# Editing an antibody against a MerR-type helix-turn-helix protein

The surface this antibody Fv covers is mostly helical, with a hydrophobic patch beside a stretch of charged side chains. It belongs to an HTH MerR-type domain-containing protein from the Terrabacteria group.

Target: MRITEAAKRLGMSPRMLRYRESLGLLPPVREQGAHRRFGPEELSAVAQGVELERRFDISPGELAFALRVLSEPAVAQAVRDLGLRIGRLQAPRRALDFEKEKALRLLQGRTGPARPGHGAEPAGHADRRPPDRSWE

Starting antibody: VH: EVQLVQSGAEVKKPGASVKVSCKASGYTVTDFYTHWVRQAPGQGLEWIGGIFPGSGYAVYRRKFQGRVTMTADTSTSTVYMELSSLRSEDTAVYYCARLSLDNALDVWGQGTLVTVSS VL: DVQVTQSPSSLSASVGDRVTITCRSSQSRPSGNRNNYFSWYLHKPGKAPQLLIYEDTNRASGVPDRFSGSGSGTDFTLTISSLQPEDFATYYCMQTRGSRATFGQGTKVEIK

Co-folded model of the target and the binder:
């Protein structure tokens, strides 16, 4: 369907849909002939973006920037450097410390009935991960 | 063609629960919040909460937190609102409504009368 | 939750009158336009509410042009330029904020 029909089905103005496109909030939609075409997957992706904006009370521009942080290493680095400088972020703990802690849990699970952790909870890793039931 | 059809009227005693259904047709229910709004006799419209069936995320007015649960069955395009620990003050017409992406309740169900009496 | 105060709570008017209803939010719109909008609804007994105005000023499809919305900051207004017999009803504003909503108390417009 064309952009005006897509906007009508979403209950959104074509202008707002084009604005979201200009921010990179639509899936990459390849033209077929002279016109852009929207299918159910494209409509649901727009709706999911709007839901995130509502749930977290952010603007389309803020969502677009969040996606840039996730996809562009230079942007991520700059934002992380600021977060560390102002104290909102902590330097990550070494991966080794996390692996030690994981290993200790596995050893305790093999040898004893009780499992440490939040609320002394039993059962399940990770690996998928995990066995477990998976979980996750 | 877009419509919301709600379940029928209910009579309940204080302390019971009620579950109202809202079946969507003519649109993809997982792409929109569905909100619930009520009107008690002689009172105005009151927002209860909403659910986004695509993610299962629900939000409730604080007044109802702990007594209301909103769920969805996406295979039948149906949204539910369950209100527990009913009181006489909960006697009202309950509406479901679709929130458009342009921030308006543009499609409404016909309403469900819930009467709570001893 | 944001509180929305609607006034007047009732009014009497004649066909042809200009009617103005106001809503005031307890908090102004946050910087950056973060899903914070007003909409207006008409409600008659025994019927579901009907959308009139969305996103502060836009008329919904099929709504006559005698209905208009305006406002800024915390104060928002619905105007009916020339009241018609079918316009006697109760009117509600609603503020959406993020995923939440709040209705005003309502304004009953009665025939004089």
């Amino acid at each position: 369907m064309r952009i005006t029909e897509a906007a009508k089905r979403l209950g959104m103005s074509p202008r707002m849909l084009r604005y979201r496109e200009s921010l990179g909030l639509l899936p990459p939609v390849r033209e077929q002939g002279a016109h852009r075409r929207f299918g159910p997957e494209e409509l649901s992706a727009v709706a999911q973006g709007v839901e995130l904006e509502r749930r977290f009370d952010i603007s389309p521009g803020e969502l677009a920037f969040a996606l840039r942080v996730l996809s562009e290493p230079a942007v991520a680095q700059a934002v992380r450097d600021l977060g560390l400088r102002i104290g909102r972020l902590q330097a990550p703990r070494r991966a080794l410390d996390f692996e030690k802690e994981k290993a200790l849990r596995l050893l305790q699970g093999r040898t004893g009935p009780a499992r440490p952790g939040h609320g002394a909870e039993p059962a399940g890793h990770a690996d998928r991960r995990p066995p477990d039931r998976s979980w996750e | 063609e877009v419509q919301l059809v709600q379940s029928g009227a209910e009579v309940k005693k204080p302390g019971a629960s009620v579950k109202v259904s809202c079946k969507a047709s003519g649109y993809t229910v997982t792409d929109f919040y569905t909100h619930w709004v009520r009107q008690a006799p002689g009172q105005g419209l009151e927002w209860i909460g909403g659910i986004f069936p695509g993610s299962g995320y629900a939000v409730y007015r604080r007044k109802f937190q702990g007594r209301v649960t909103m769920t969805a069955d996406t295979s039948t395009s149906t949204v539910y609102m369950e209100l527990s620990s009913l009181r006489s003050e909960d006697t009202a017409v309950y509406y479901c409504a679709r929130l458009s992406l342009d921030n308006a309740l543009d499609v409404w169900g016909q309403g469900t009368l819930v009467t709570v009496s001893s | 939750d944001v509180q929305v105060t609607q006034s007047p709570s009732s009014l009497s008017a004649s066909v042809g009158d200009r009617v103005t209803i106001t809503c005031r939010s307890s908090q102004s719109r946050p910087s950056g336009n973060r899903n914070n909008y007003f909409s207006w609804y008409l409600h008659k007994p025994g019927k579901a509410p009907q959308l009139l105005i969305y996103e502060d000023t836009n008329r919904a499809s099929g709504v006559p042009d005698r209905f208009s919305g305006s406002g800024s900051g915390t104060d928002f207004t619905l105007t009916i330029s020339s009241l018609q017999p079918e316009d006697f009803a109760t009117y509600y504003c609603m503020q959406t904020r993020g995923s939440r909503a709040t209705f005003g108390q309502g304004t009953k417009v009665e025939i004089k």

Every structure and binding effect here is computed, not measured. Numbering runs sequentially along each chain; antibody residues are marked heavy or light, and unmarked residues are the target's. Each candidate is compared with the reference, the best design so far.

## Light G98->D

Can light G98, which grazes R54 and D57 from CDR-L3, become aspartate? The candidate scores far below the starting antibody, which remains the reference. No reliable pose emerges; crowding or repulsion from D57 may be responsible.

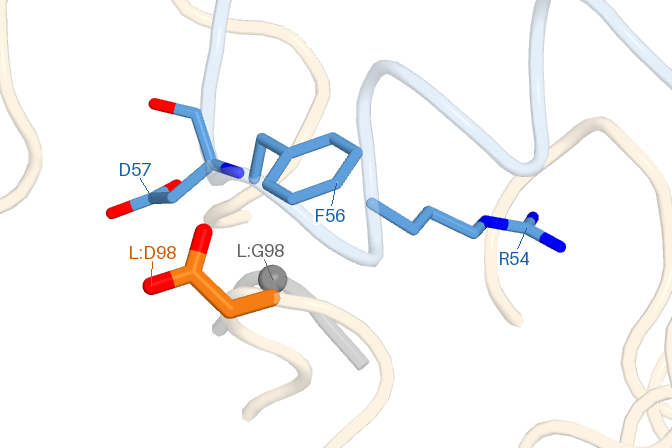
Light G98->D overlaid on the reference pose near R54 and D57, with the old residue gray, the new orange and the target's blue. Each close-up shows one of several predicted models, with close polar atoms joined by dashes; the text goes by what most predictions agree on, which may be fewer bonds.

## Heavy D31->Y and Y33->M

In CDR-H1, heavy D31 hydrogen-bonds to S44 and touches A47, while heavy Y33 lies against E51 and R54. What do tyrosine and methionine do there? The pair outperforms in silico and becomes the reference. Heavy Y31 covers L10, L43, S44 and A47, heavy M33 only brushes R54, and heavy F52 gains R54 and R55. Added hydrophobic burial may help, though neither edit is tested alone.

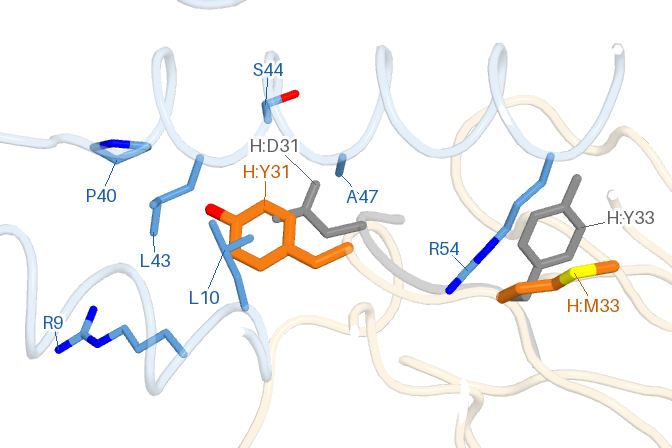
Heavy D31->Y and Y33->M with L10, L43, S44, A47 and R54.

## Heavy F52->M and L101->T, light R34->K and R97->Y

Heavy F52 meets E51, R54 and R55; heavy L101 covers L10, M12 and V50; light R34 and R97 form salt bridges with E62 and D57. Can all four change? The calculation strongly disfavors this, and the reference stands. No trustworthy pose is available to separate the causes.

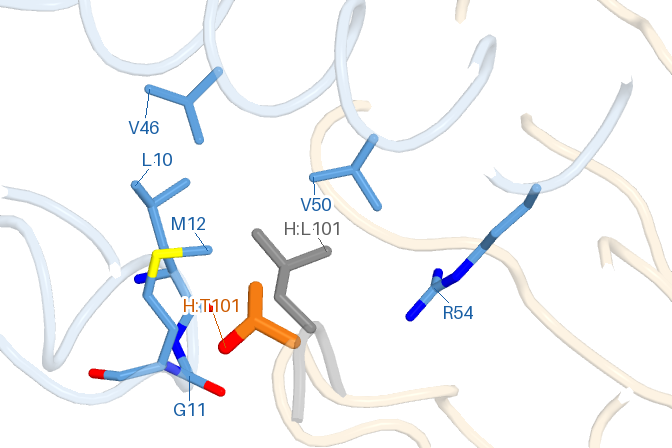
Heavy L101->T overlaid on the reference pose near L10, M12 and V50.

## Heavy L101->Y

Does an aromatic ring suit CDR-H3, where heavy L101 rests on L10, M12 and V50? The edit is predicted to be beneficial and is carried forward. Tyrosine keeps those partners, perhaps covering them more fully, although heavy D102 loses its backbone hydrogen bond with G11.

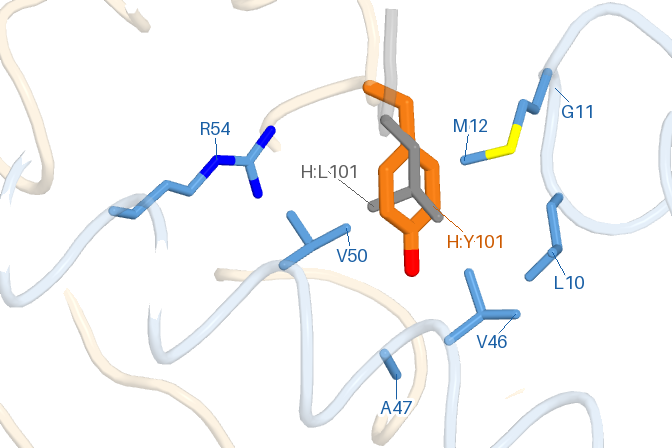
Heavy L101->Y among L10, G11, M12 and V50.

## Heavy F52->Y and S100->T

Heavy F52 in CDR-H2 leans on E51, R54 and R55, and the backbone of heavy S100 hydrogen-bonds to R54. What does enlarging each slightly achieve? The pair is predicted to be neutral and is set aside. Heavy T100 keeps its bond; heavy Y52 hydrogen-bonds to R54 but leaves R55, and heavy Y101 trades L10 for M16. Gains and losses may cancel.

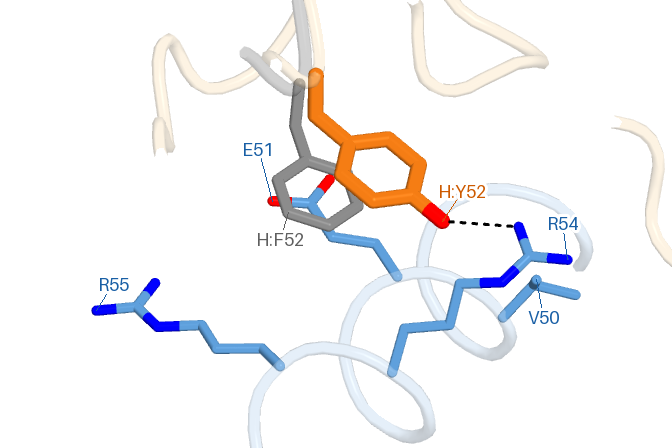
Heavy F52->Y beside E51, R54 and R55.

## Heavy T30->M, light R34->N

Heavy T30 skims A47, and light R34 has no stable partner in this reference. Does replacing them matter? The candidate scores about level, leaving the reference unchanged. The pose shifts and heavy Y31 picks up S44, but both new residues stay peripheral, which may explain the indifference.

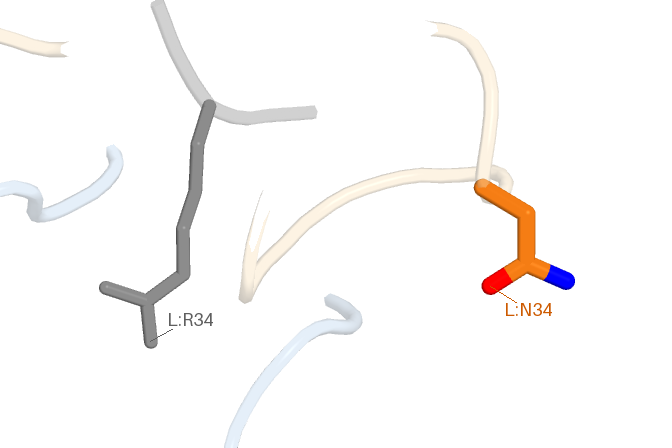
Light R34->N, with the reference antibody overlaid on the new pose and no target residue close enough to draw.

## Heavy Y31->D, F52->Y and Y101->L, light P30->R

Heavy Y31 and Y101 cover the patch around L10, heavy F52 meets the charged helix, and light P30 has no lasting contact. What if both tyrosines revert while the other two change? The candidate underperforms severely in silico and is dropped. It cannot be placed reliably; lost hydrophobic coverage is one possible cause.

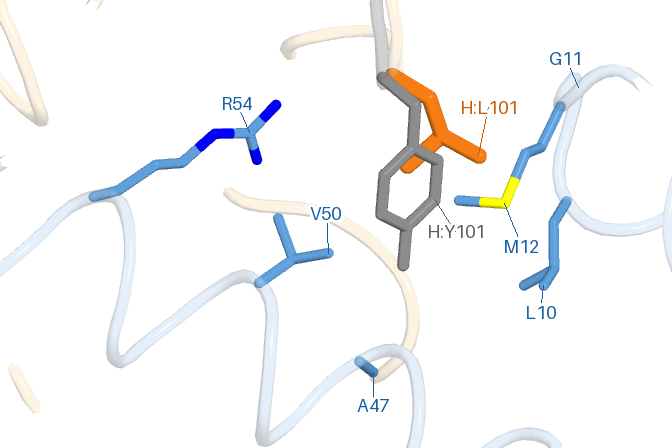
Heavy Y101->L overlaid on the reference pose near L10, M12 and V50.

## Heavy F52->Y

What does a hydroxyl alone add to heavy F52, against E51, R54 and R55? The calculation shows no clear preference, so the reference stays. Tyrosine retains E51 and R55, light N35 gains hydrogen bonds to the backbone of E53 and I58, and light S99 stops packing against R54. Either ring appears adequate.

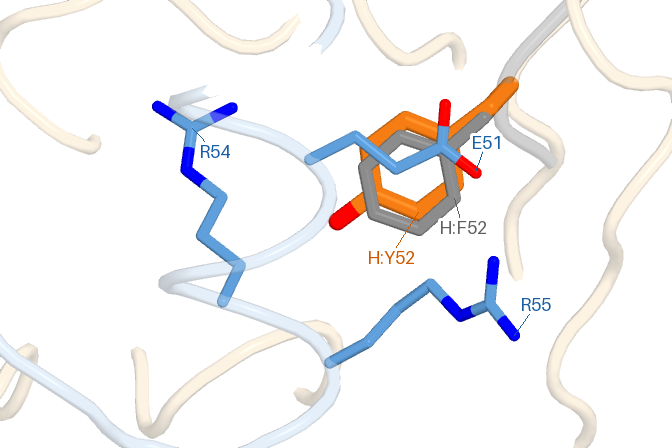
Heavy F52->Y with E51, R54 and R55.

## Heavy F52->Y, light S99->I

Light S99 touches R54 and shares a backbone hydrogen bond with it. How does isoleucine fare there, alongside the same heavy edit? The predicted effect is neutral, and neither is kept. Light I99 contacts R54 and R55 without that bond, and light R97 loses its bridge to D57. New contacts, including a hydrogen bond from heavy Y52 to R54, may compensate.

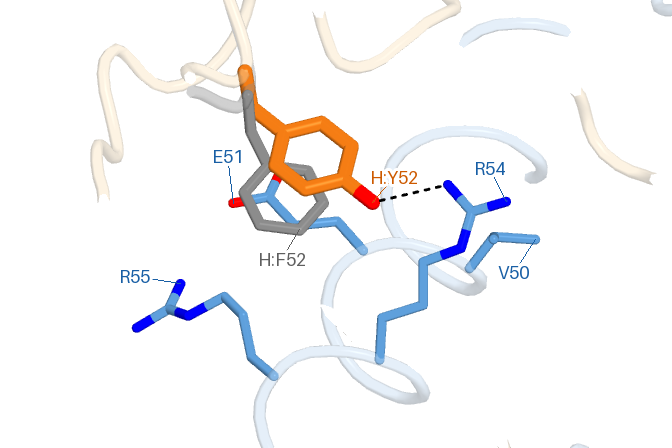
Heavy F52->Y near V50, E51, R54 and R55.

## Heavy Y31->M and N103->D, light R34->N and S99->D

Heavy N103 and light S99 hydrogen-bond to R54, heavy Y31 touches L10 and L43, and light R34 is unengaged. Does a set placing two aspartates near R54 help? It scores far below the reference and is discarded. Opposite charges look attractive, but without a dependable pose the contacts cannot explain the result.

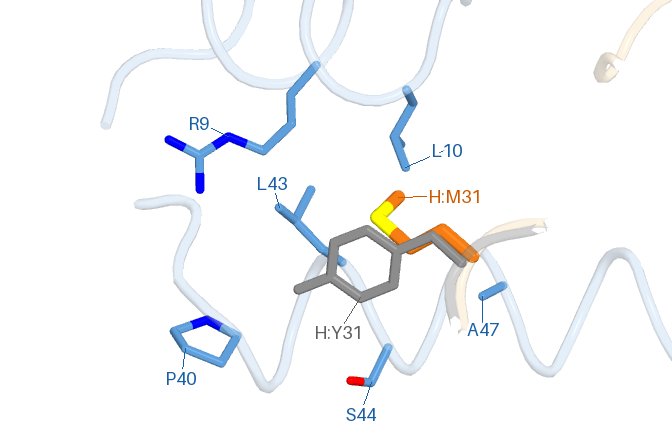
Heavy Y31->M overlaid on the reference pose near L10, L43 and S44.

## Heavy N103->W

Can tryptophan replace heavy N103, a CDR-H3 hydrogen-bond partner of R54? The edit is predicted to be strongly deleterious and is rejected. The ring lies against R54, but the bond disappears and the pose moves, suggesting that this site needs a compact polar group.

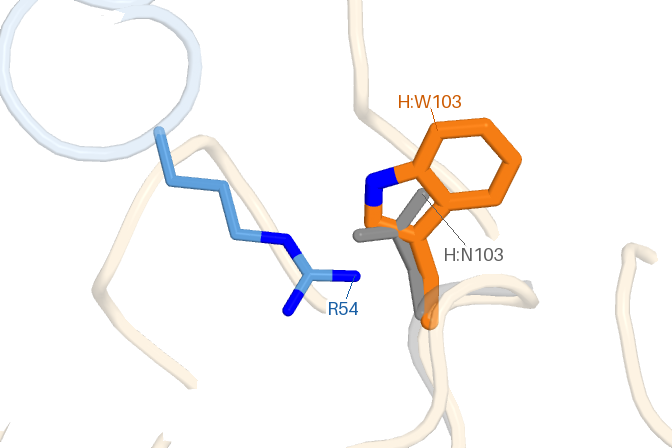
Heavy N103->W beside R54.

## Heavy Y101->L, light F38->L

Heavy Y101 covers L10, M12 and V50, while light F38 makes no sustained target contact. What if both become leucine? The candidate scores below the reference, which stands. Heavy L101 keeps the same partners, so the cause is unclear: thinner coverage or altered packing within the antibody could contribute.

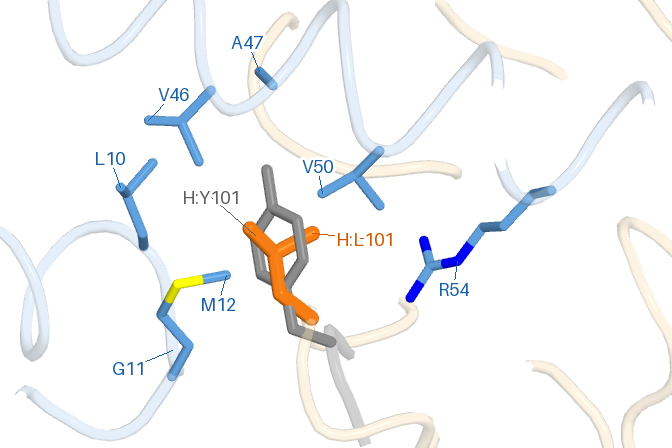
Heavy Y101->L among L10, M12 and V50.

## Heavy F32->Y, S55->H and N103->W, light N33->K

Heavy F32 touches L10, heavy S55 and N103 hydrogen-bond to E51 and R54, and light N33 lacks a regular partner. Is there room for larger residues? The set is heavily disfavored by the calculation and dropped. Its placement is uncertain, but heavy N103->W, deleterious alone, is a likely contributor.

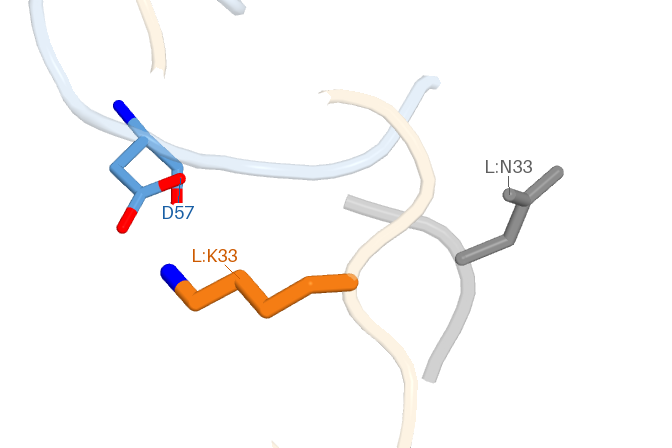
Light N33->K overlaid on the reference pose near D57.

## Heavy F52->Y, Y57->H, S100->T and Y101->L

Heavy F52 and Y57 both contact R55, heavy S100 bonds to R54, and heavy Y101 covers the hydrophobic patch. What comes of editing them together? The candidate outperforms in silico and becomes the reference.

Heavy Y52 and H57 retain R55, and heavy T100 adds contact with G11. Heavy L101 makes backbone hydrogen bonds with L10 and G11, and heavy D102 recovers its own with G11, while light R97 and S99 release D57 and R54. Closer backbone pairing may let leucine serve here, but no single edit can take the credit.

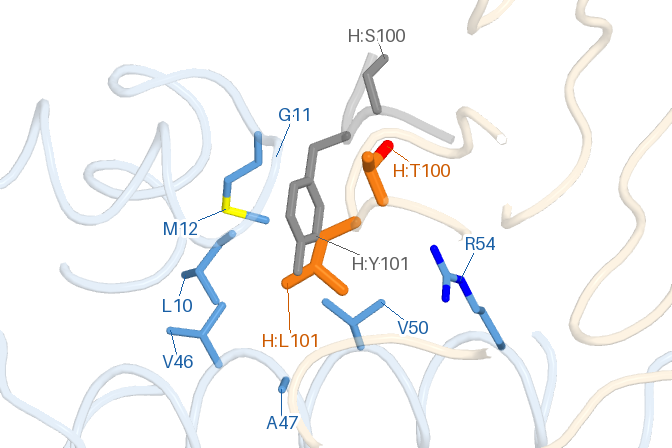
Heavy Y101->L and S100->T with L10, G11, M12, V50 and R54.

## Heavy S55->E and D102->Y

Heavy S55 hydrogen-bonds to E51, and heavy D102 sits against G11 and M12. How do glutamate and tyrosine compare? They score far below the reference and are not kept. Heavy Y102 preserves the G11 backbone bond but loses M12. Heavy E55 forms a salt bridge with R55 yet lies close to E51, so repulsion plausibly contributes.

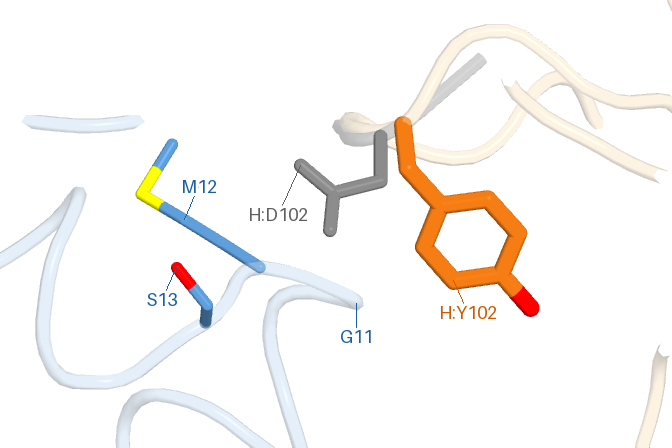
Heavy D102->Y beside G11, M12 and S13.

## Light R97->K

Light R97 now has no persistent target contact. Does lysine change anything? The edit is predicted to be neutral, and arginine stays. Lysine keeps the charge and likewise finds no steady partner, probably explaining the tie.

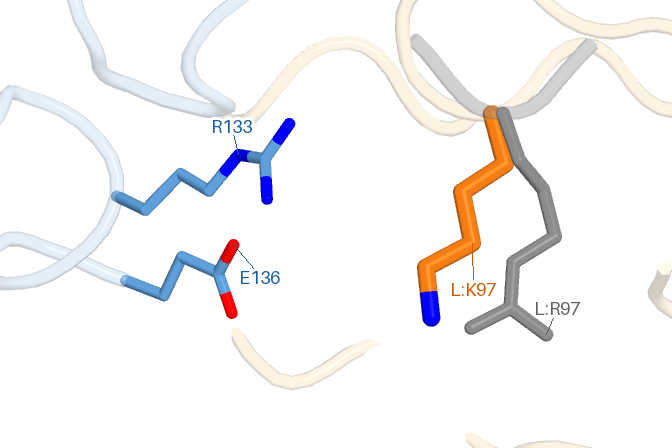
Light R97->K with the target's R133 and E136.

## Heavy S55->G and D102->K, light R34->Q and R100->H

Heavy S55 bonds to E51, heavy D102 pairs with G11, light R34 now bridges to E62, and light R100 is unengaged. What follows from replacing them? The candidate underperforms by a wide margin in silico, so the reference holds. The pose shifts, heavy G55 and light Q34 disengage, and heavy K102 only grazes G11. Losing several polar anchors together is the likely cost.

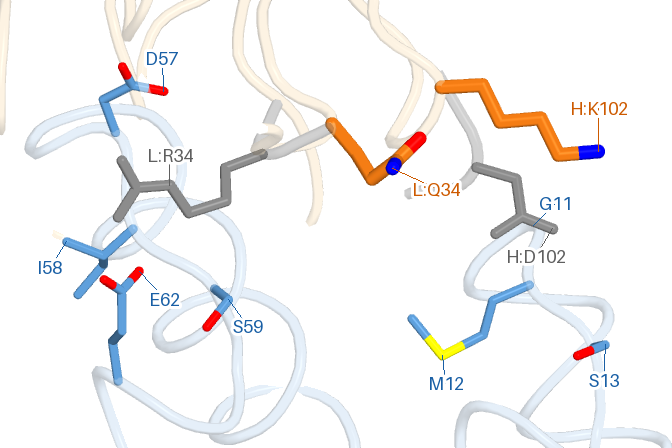
Light R34->Q and heavy D102->K with G11, M12, I58, S59 and E62.

## The resulting design and what the target wants

The best design carries heavy D31->Y, Y33->M, F52->Y, Y57->H and S100->T, with heavy L101 restored and the light chain unchanged. It scores far above the start, and its interface is confidently modelled.

Final antibody: VH: EVQLVQSGAEVKKPGASVKVSCKASGYTVTYFMTHWVRQAPGQGLEWIGGIYPGSGHAVYRRKFQGRVTMTADTSTSTVYMELSSLRSEDTAVYYCARLTLDNALDVWGQGTLVTVSS VL: DVQVTQSPSSLSASVGDRVTITCRSSQSRPSGNRNNYFSWYLHKPGKAPQLLIYEDTNRASGVPDRFSGSGSGTDFTLTISSLQPEDFATYYCMQTRGSRATFGQGTKVEIK

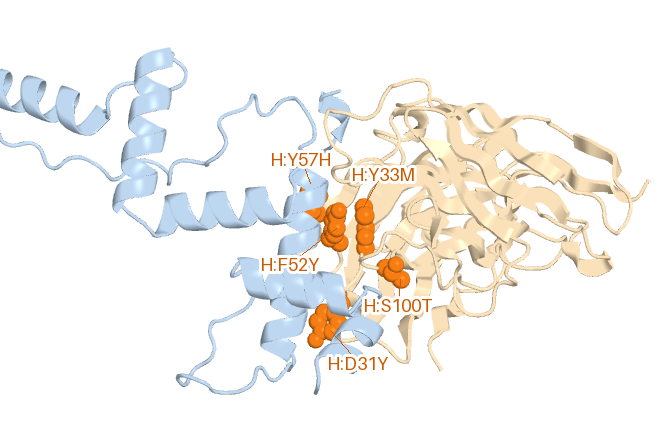
The final complex, with the target pale blue, the antibody pale orange and side chains that differ from the start as orange spheres.

The predictions favor hydrophobic cover around L10: aromatic rings at heavy 31 and 32, and leucine or tyrosine at heavy 101, depending on its neighbors. In the best design, heavy L101 and D102 also pair with the target's backbone around G11.

Along the charged stretch, they favor rings at heavy 52 and 57 against R55, and small polar partners: heavy S55 for E51 and heavy N103 for R54. Heavy L99, the backbone of heavy T100 and light N35 also surround R54, while light R34 offers E62 a positive charge.

They disfavor tryptophan at heavy 103 and aspartate at light 98, each tested alone. Combined edits suggest, less firmly, avoiding an acid beside E51 and the removal of several polar anchors at once.